Target, a DUF7673 domain-containing protein from Rhodanobacter: MAIPDLSVIISAPAEHDPTQPTPEELAAMHHLAEVALGNSGQASRCANFLLAWADADSFGAYDPTDIWACDPTVIRDTVTVFGLIARVSECPELLDPTIRDELAAIATKWRR
Starting binder, a 78-residue minibinder: MSYEELFEEGLEVIKAVKAEGGSYESLKALRKVARELIRGMPPEEVKEAAREALEVAEEYPGPGAEAAKRWLRKVLEL

The target's site is built from two helical stretches and the loops beside them. One stretch carries A54, D57, S58 and F59, with D55 at its edge; the other carries E93, L94, P97, R100, L103 and A104. A loop holds V88, S89, E90 and C91, and T19 and Q20 lie close by. The surface is strongly acidic (D55, D57, E90, E93), with a small greasy patch around L94 and P97 and a positive charge at R100.

The starting binder met this site with its first two helices. On helix 1, F7 and L11 lay against L94, and K18 paired with E90. On helix 2, K28 paired with D57, R31 with E90, R35 with D55, and R39 with both D55 and E93, while A34 touched L94 and I38 sat by E93 and R100. Structures and binding outcomes alike are computed here; nothing was measured in a laboratory. Each candidate below is compared with the parent, the best design so far.

### Candidate 1: F7L and R35I

F7, on helix 1, rested against the target's L94 and P97. R35, on helix 2, formed a salt bridge with D55 and touched C91. The changes put a smaller greasy residue at 7 and an uncharged one at 35.

Together they are predicted to be harmful, and the starting design remained the parent. The model did not settle on a trustworthy arrangement, so the new contacts cannot be described. A likely factor is that isoleucine has no charge with which to answer D55.

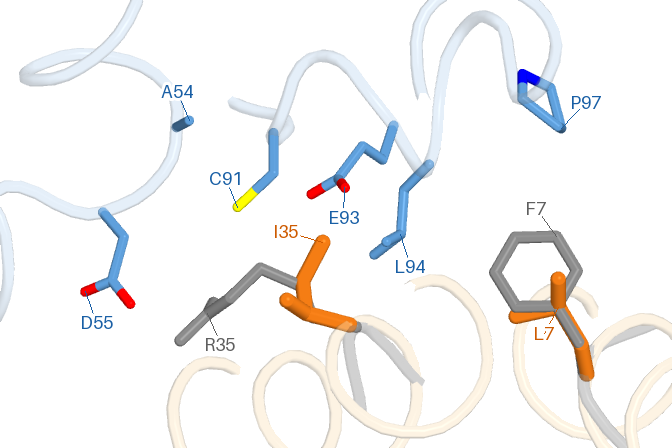
F7L and R35I laid onto the parent's pose, near A54, D55, C91, E93, L94 and P97 of the target (old side chains gray, new ones orange, target residues blue). Each close-up shows one of several predicted models, with close polar atoms joined by dashes; the text follows the consensus of the predictions, so the two can differ.

### Candidate 2: Y24H, L27M, R31N and R39Y

All four positions are on helix 2. Y24 and L27 had no steady contact with the target. R31 paired with E90, hydrogen-bonded through its side chain to the backbone of S89, and lay against E90, C91 and L94. R39 formed salt bridges with D55 and E93.

Predicted affinity is much higher, and this candidate became the parent. N31 reached the backbone of both S89 and C91, M27 touched S89, and Y39 hydrogen-bonded to E93 and to the backbone of R100 while lying against both residues. H24 still touched nothing steadily. Part of the gain may come from tyrosine's broad aromatic surface at 39, but the four changes arrived together and cannot be credited separately.

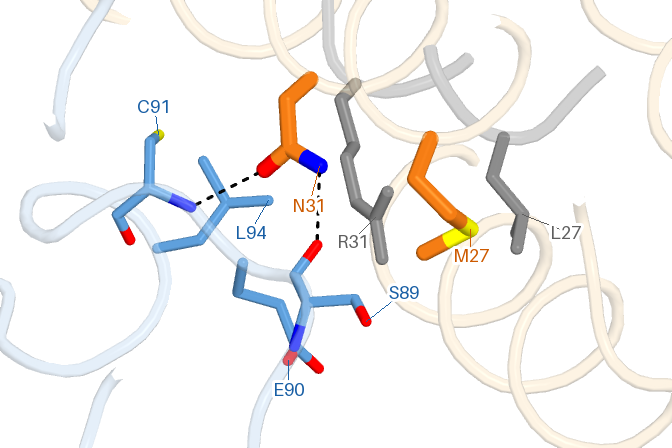
R31N and L27M, near S89, E90, C91 and L94 of the target.

### Candidate 3: G10A and G64A

G10 is on helix 1 and G64 on helix 4. Neither had a steady contact with the target. Each change adds a single methyl group, and alanine generally favors a helix more than glycine does.

The pair is predicted to be neutral, so the parent stayed as it was. Neither alanine gained a steady contact, which fits the lack of any clear effect.

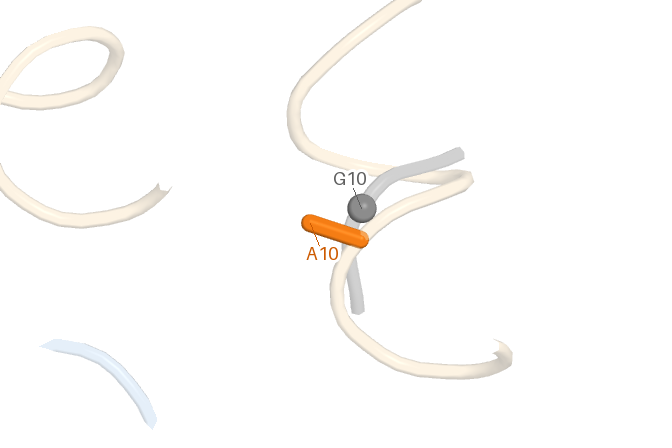
G10A, with no target residue close enough to be drawn.

### Candidate 4: K32L and R35K

Both residues are on helix 2. K32 came only loosely near D55 and S58. R35 formed salt bridges with D55 and E93 and lay against A54, C91 and E93. One change removes a positive charge; the other keeps the charge on a differently shaped side chain.

The combination is predicted to weaken binding, and the parent was kept. L32 had no steady contact. K35 held its salt bridge with E93 and hydrogen-bonded to the backbone of A54, but lost the one with D55. Weaker charge pairing with D55 probably contributed, though the two changes were not tested apart.

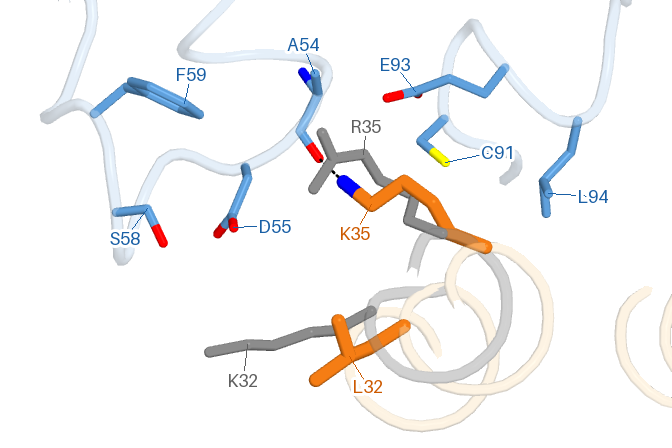
R35K and K32L, near A54, D55, S58, F59, C91, E93 and L94 of the target.

### Candidate 5: L11M, K15Y, I38S and Y39I

L11 and K15 are on helix 1, I38 and Y39 on helix 2. L11 rested against L94, K15 passed near E90, and I38 lay against R100. Y39 hydrogen-bonded to E93 and to the backbone of R100, and lay against both residues.

Predicted affinity is far lower, so the parent carried on. M11 still met L94 and S38 still met R100, while Y15 came only loosely near T19. I39 kept no more than a faint contact with E93 and R100. Isoleucine's side chain cannot hydrogen-bond, which may explain part of the loss, but four changes were made at once.

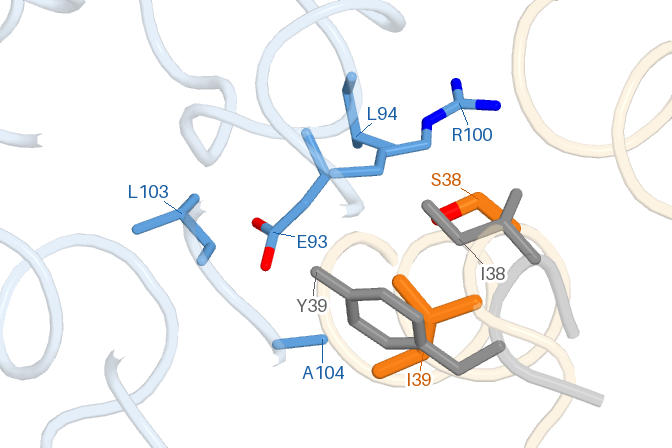
Y39I and I38S, near E93, L94, R100, L103 and A104 of the target.

### Candidate 6: M27L, N31Q, I38V and Y39R

These four changes are all on helix 2. M27 touched S89. N31 hydrogen-bonded through its side chain to the backbone of S89 and C91 and lay against E90. I38 rested against R100, and Y39 made the contacts with E93 and R100 described above.

The set is predicted to be strongly deleterious, and the parent was unchanged. L27 lost S89, whereas Q31 kept both hydrogen bonds and V38 kept R100. R39 formed a salt bridge with E93 but no longer lay against R100. Losing the aromatic ring at 39 is a plausible cause, though this bundle cannot prove it.

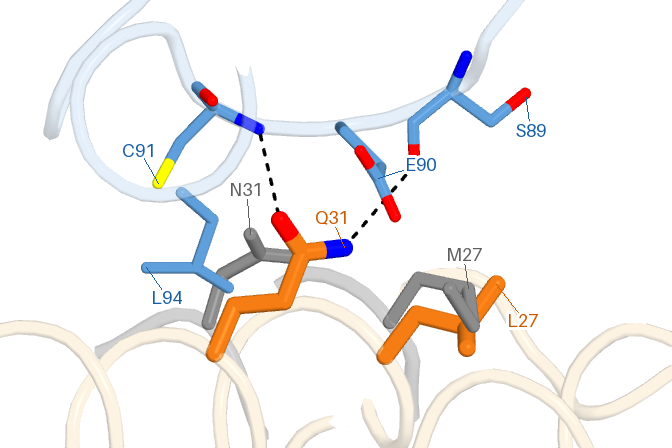
N31Q and M27L, near S89, E90, C91 and L94 of the target.

### Candidate 7: K28Q and Y39Q

Both positions are on helix 2. K28 formed a salt bridge with D57, and Y39 bridged E93 and R100 as before. Glutamine is polar but uncharged, and it has no ring.

This pair is predicted to be harmful, and the parent held its place. Q28 had no steady contact. Q39 kept its hydrogen bonds to E93 and to the backbone of R100, but no longer lay against R100. The missing charge opposite D57 is one likely reason; the lost ring may be another, and the two cannot be separated here.

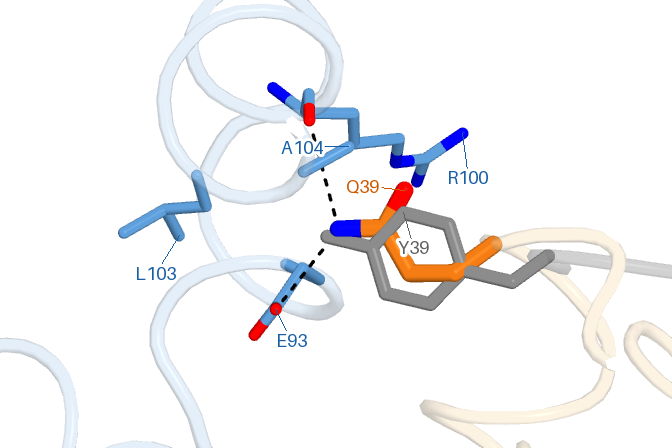
Y39Q, near E93, R100, L103 and A104 of the target.

### Candidate 8: G10A

This change was made alone on helix 1, where G10 had no steady contact with the target.

It is predicted to be harmless but no improvement, so the parent did not change. A10 also made no steady contact, which agrees with the flat result.

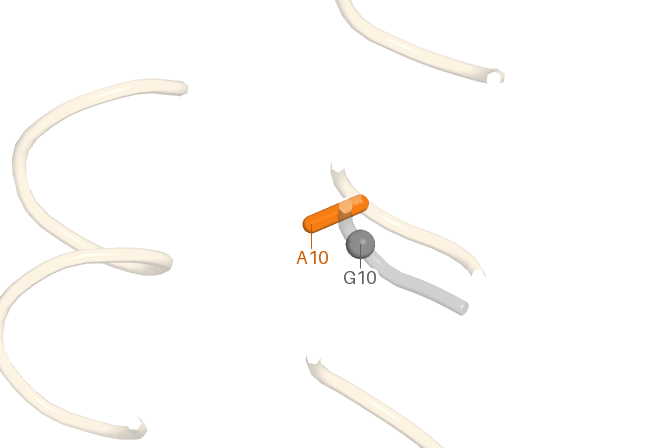
G10A, with no target residue close enough to be drawn.

### Candidate 9: F7M and R35Y

F7, on helix 1, lay against L94 and R100. R35, on helix 2, paired with D55 and E93 and touched A54, C91 and E93. The changes replace one aromatic residue with a flexible greasy one, and one positive charge with an aromatic ring.

Binding is predicted to weaken greatly, and the parent was retained. M7 kept L94 but lost R100. Y35 lay against E93 alone, and both salt bridges were gone. Tyrosine's lack of positive charge probably matters beside two acidic residues, although F7M may also have played a part.

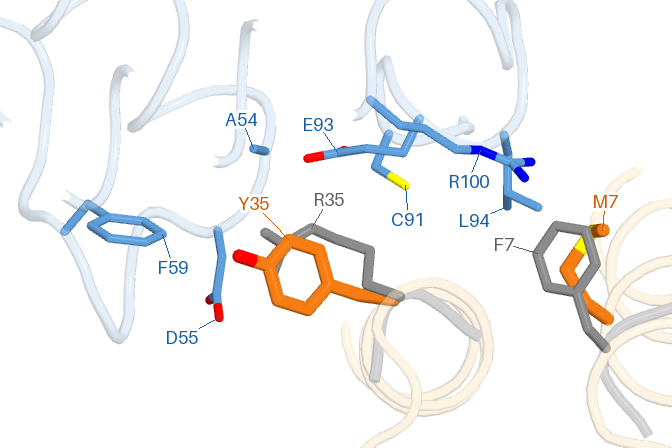
R35Y and F7M, near A54, D55, F59, C91, E93, L94 and R100 of the target.

### Candidate 10: G10A and E36L

G10 is on helix 1 and E36 on helix 2. Neither had a steady contact with the target. The second change swaps a negative charge for a greasy side chain.

Predicted affinity increases, and this candidate became the parent. A10 now rested against L94, and K18 gained a hydrogen bond to S89, while L36 still touched nothing steadily. Because G10A alone had been neutral on the same parent, the gain seems to depend on E36L, either by itself or with A10. Removing a negative charge from a binder that faces an acidic surface may help, but the contacts do not show this directly.

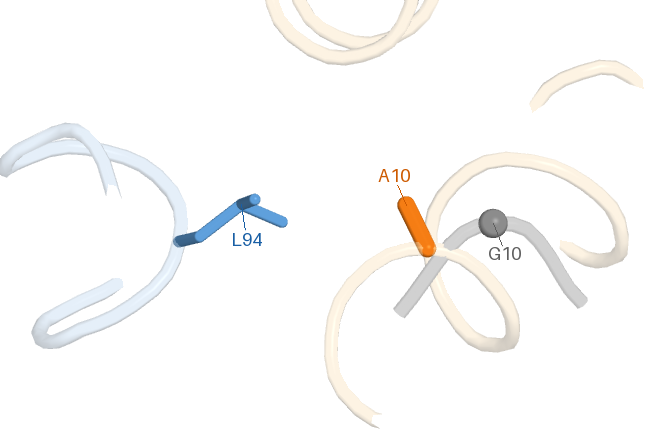
G10A, near L94 of the target.

### Candidate 11: K18W and N31F

K18, on helix 1, hydrogen-bonded to S89 and lay against it. N31, on helix 2, hydrogen-bonded to the backbone of S89 and C91 and touched E90 and C91. Both changes bring in large aromatic side chains.

They are predicted to be highly deleterious together, and the parent stayed in place. No reliable arrangement emerged, so new contacts cannot be given. Phenylalanine's side chain cannot make the hydrogen bonds that asparagine made, which is a likely part of the problem.

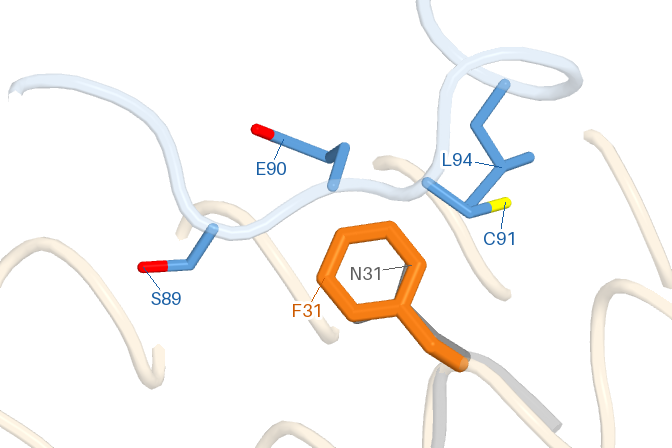
N31F laid onto the parent's pose, near S89, E90, C91 and L94 of the target.

### Candidate 12: L11V and M41E

L11, on helix 1, rested against E90. M41, in the loop after helix 2, had no steady contact with the target. The first change trims a greasy side chain, and the second introduces a negative charge.

The pair is predicted to be beneficial, and it became the parent. V11 came only loosely near E90 and L94, and E41 touched nothing steadily. Elsewhere, I38 met P97 and its backbone hydrogen-bonded to R100. These shifts do not clearly explain the gain, nor do they show which change produced it.

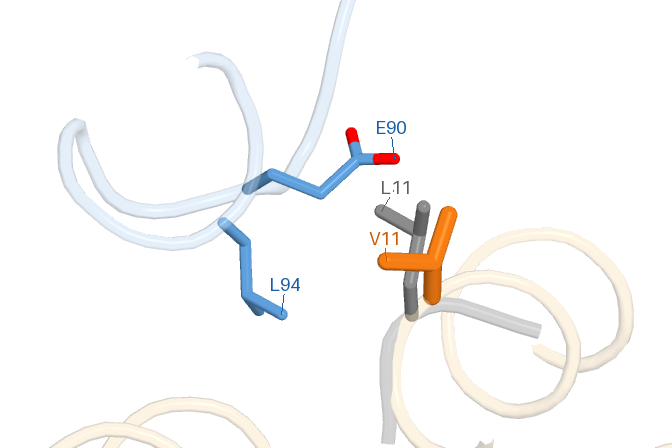
L11V, near E90 and L94 of the target.

### Candidate 13: Y39R

This was a single change on helix 2. Y39 hydrogen-bonded to E93 and lay against E93, R100 and A104.

Predicted affinity decreases sharply, and the parent was kept. R39 formed a salt bridge with E93 but lost its contact with R100 and A104. With nothing else altered, the effect belongs to this position. Arginine offers charge but no aromatic ring, and its positive charge is a poor match for nearby R100, a likely reason for the drop.

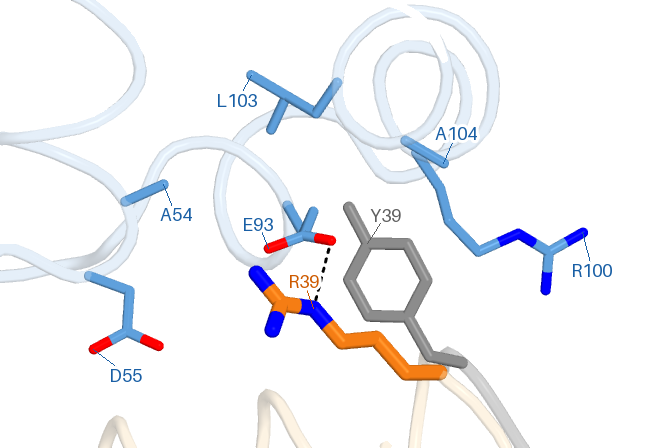
Y39R, near A54, D55, E93, R100, L103 and A104 of the target.

### Candidate 14: R35E and I38R

Both positions are on helix 2. R35 paired with D55 and E93 and lay against A54, C91 and E93. I38 rested against E93, P97 and R100, and its backbone hydrogen-bonded to R100.

The changes are predicted to be severely harmful, leaving the parent as it was. The model gave no dependable arrangement to describe. Like charges probably clash: glutamate would face D55 and E93, and arginine would sit near R100.

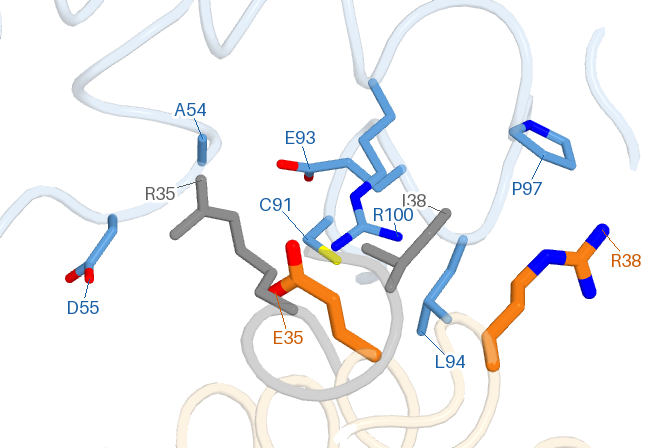
R35E and I38R, near A54, D55, C91, E93, L94, P97 and R100 of the target.

### Candidate 15: V11A, N31F, R35K and I38A

V11, on helix 1, came only loosely near E90 and L94. The other three are on helix 2: N31 hydrogen-bonded to the backbone of S89 and C91, R35 paired with D55 and E93, and I38 lay against E93, P97 and R100.

The combination is predicted to weaken binding severely, and the parent remained. Again no trustworthy arrangement was found. The loss of N31's hydrogen bonds is a reasonable suspect, but the result cannot be divided among the four changes.

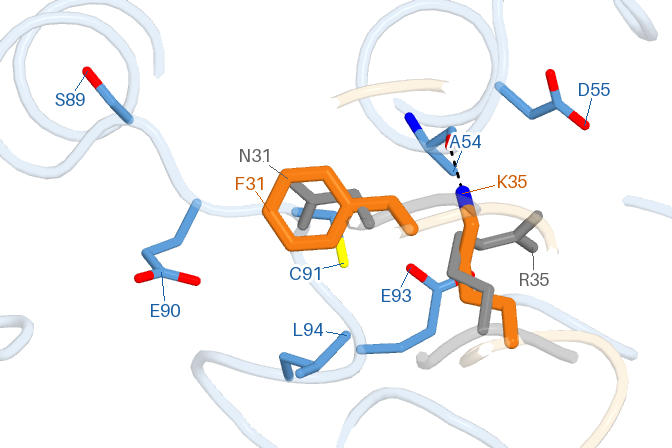
R35K and N31F, near A54, D55, S89, E90, C91, E93 and L94 of the target.

### Candidate 16: V11A

This change was made alone on helix 1. V11 had only a loose contact with E90 and L94, and alanine is smaller still.

It is predicted to be helpful, and the candidate became the parent. A11 stayed just as loosely near E90 and L94. Around it, A10 met L94 and K15 formed a salt bridge with E90, although R35 lost its salt bridge with D55. The smaller side chain may let its neighbors settle better. Since V11A helped alone, the previous candidate's loss probably came from its other changes.

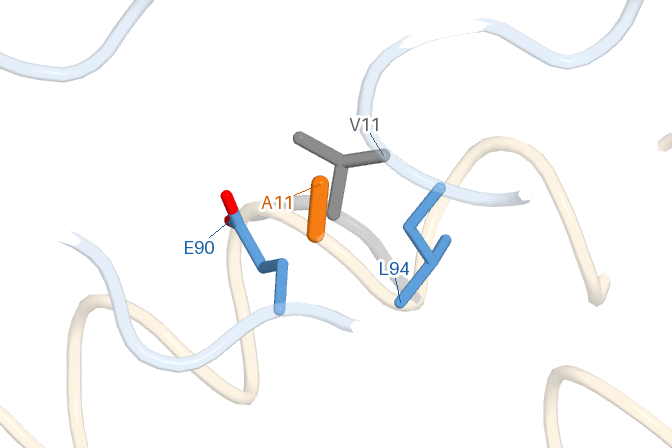
V11A, near E90 and L94 of the target.

### Candidate 17: K15I and N31D

K15, on helix 1, paired with E90 and lay against T19. N31, on helix 2, hydrogen-bonded to the backbone of S89 and C91 and touched E90 and C91.

Together the changes are predicted to be strongly deleterious, and the parent was unchanged. I15 kept T19 but lost the salt bridge. D31 kept its hydrogen bond to the backbone of C91 but lost the one to S89. Both changes worsen the charge match with E90, which probably contributed.

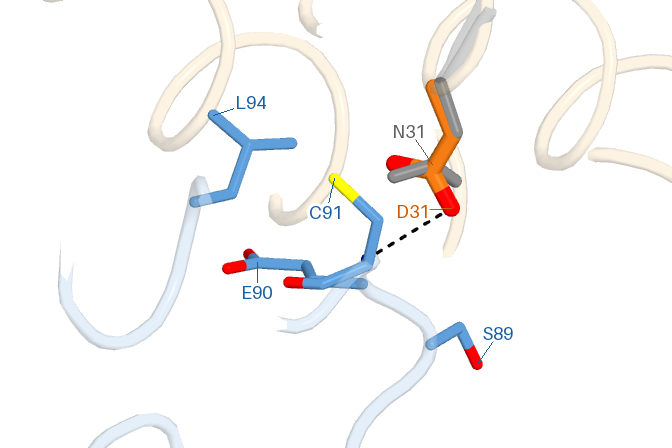
N31D, near S89, E90, C91 and L94 of the target.

### Candidate 18: K32V and R35Y

Both residues are on helix 2. K32 formed a salt bridge with D55. R35 paired with E93 and lay against A54, C91 and E93.

Predicted affinity is much lower, and the parent was retained. No reliable arrangement was available for the new side chains. Removing two positive charges from an acidic part of the site is the likeliest reason.

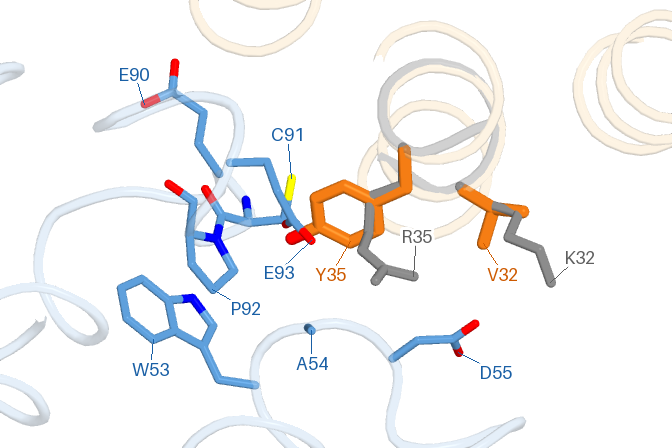
R35Y and K32V laid onto the parent's pose, near W53, A54, D55, E90, C91, P92 and E93 of the target.

### Candidate 19: A10Y, K18E, K32E and R35Y

A10 and K18 are on helix 1, K32 and R35 on helix 2. A10 rested against L94. K18 hydrogen-bonded to S89 and touched V88. K32 paired with D55, and R35 with E93.

The set is predicted to be very harmful, and the parent was kept. The model offered no arrangement worth describing. Three positive charges were lost and two negative ones added, a poor match for an acidic surface; the bulk of Y10 may also matter.

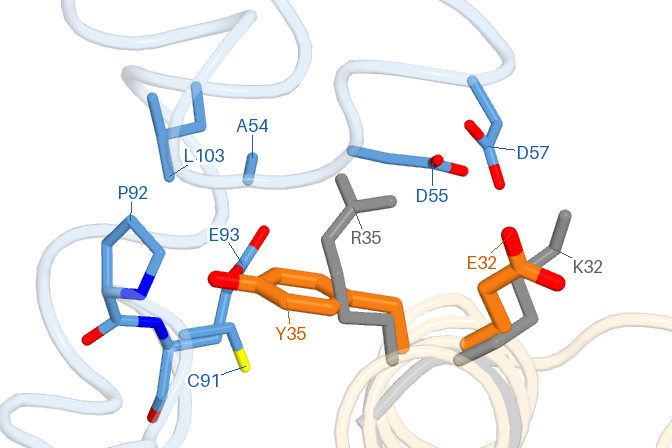
R35Y and K32E laid onto the parent's pose, near A54, D55, D57, C91, P92, E93 and L103 of the target.

### The best design

The overall best is candidate 16. It differs from the starting binder by G10A, L11A, Y24H, L27M, R31N, E36L, R39Y and M41E, and its predicted affinity is far higher.

Final binder: MSYEELFEEAAEVIKAVKAEGGSHESMKALNKVARLLIYGEPPEEVKEAAREALEVAEEYPGPGAEAAKRWLRKVLEL

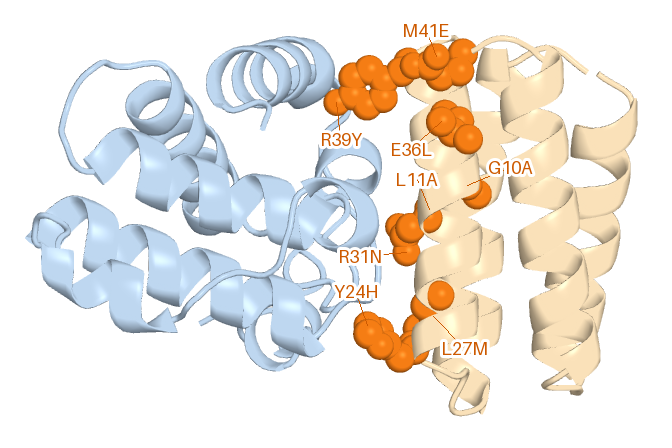
The whole final complex, with the target in pale blue, the binder in pale orange and the side chains that differ from the start as orange spheres.

### What this target wants from a binder

The predictions favor a two-helix face that answers acidic residues with positive charge. In the final model, K15 pairs with E90, K28 with D57, K32 with D55, and R35 with E93. Every candidate that replaced one of these residues was predicted to be worse, but always alongside other changes, so their individual weights remain uncertain. Even lysine in place of R35 appeared only in losing combinations. Negative or greasy replacements here look risky.

Position 39 has the clearest lesson. Tyrosine is favored, with its ring against E93, R100 and A104, and changing it to arginine alone was predicted to cost a great deal. Position 31 appears to suit asparagine, whose side chain reaches the backbone of S89 and C91. Glutamine kept those hydrogen bonds, yet appeared only in a losing set.

Near L94, P97 and R100, F7 and I38 supply greasy contact, and their replacements also fell only in losing combinations. Positions 10 and 11 favor small residues: alanine at 10 was harmless alone, and trimming valine to alanine at 11 helped alone. K18 and M27 make useful-looking contacts around S89, but neither was tested by itself.

Contacts do not explain everything. The gains that came with E36L and M41E involved residues that never steadily touched the target, so they are better treated as leads than as rules.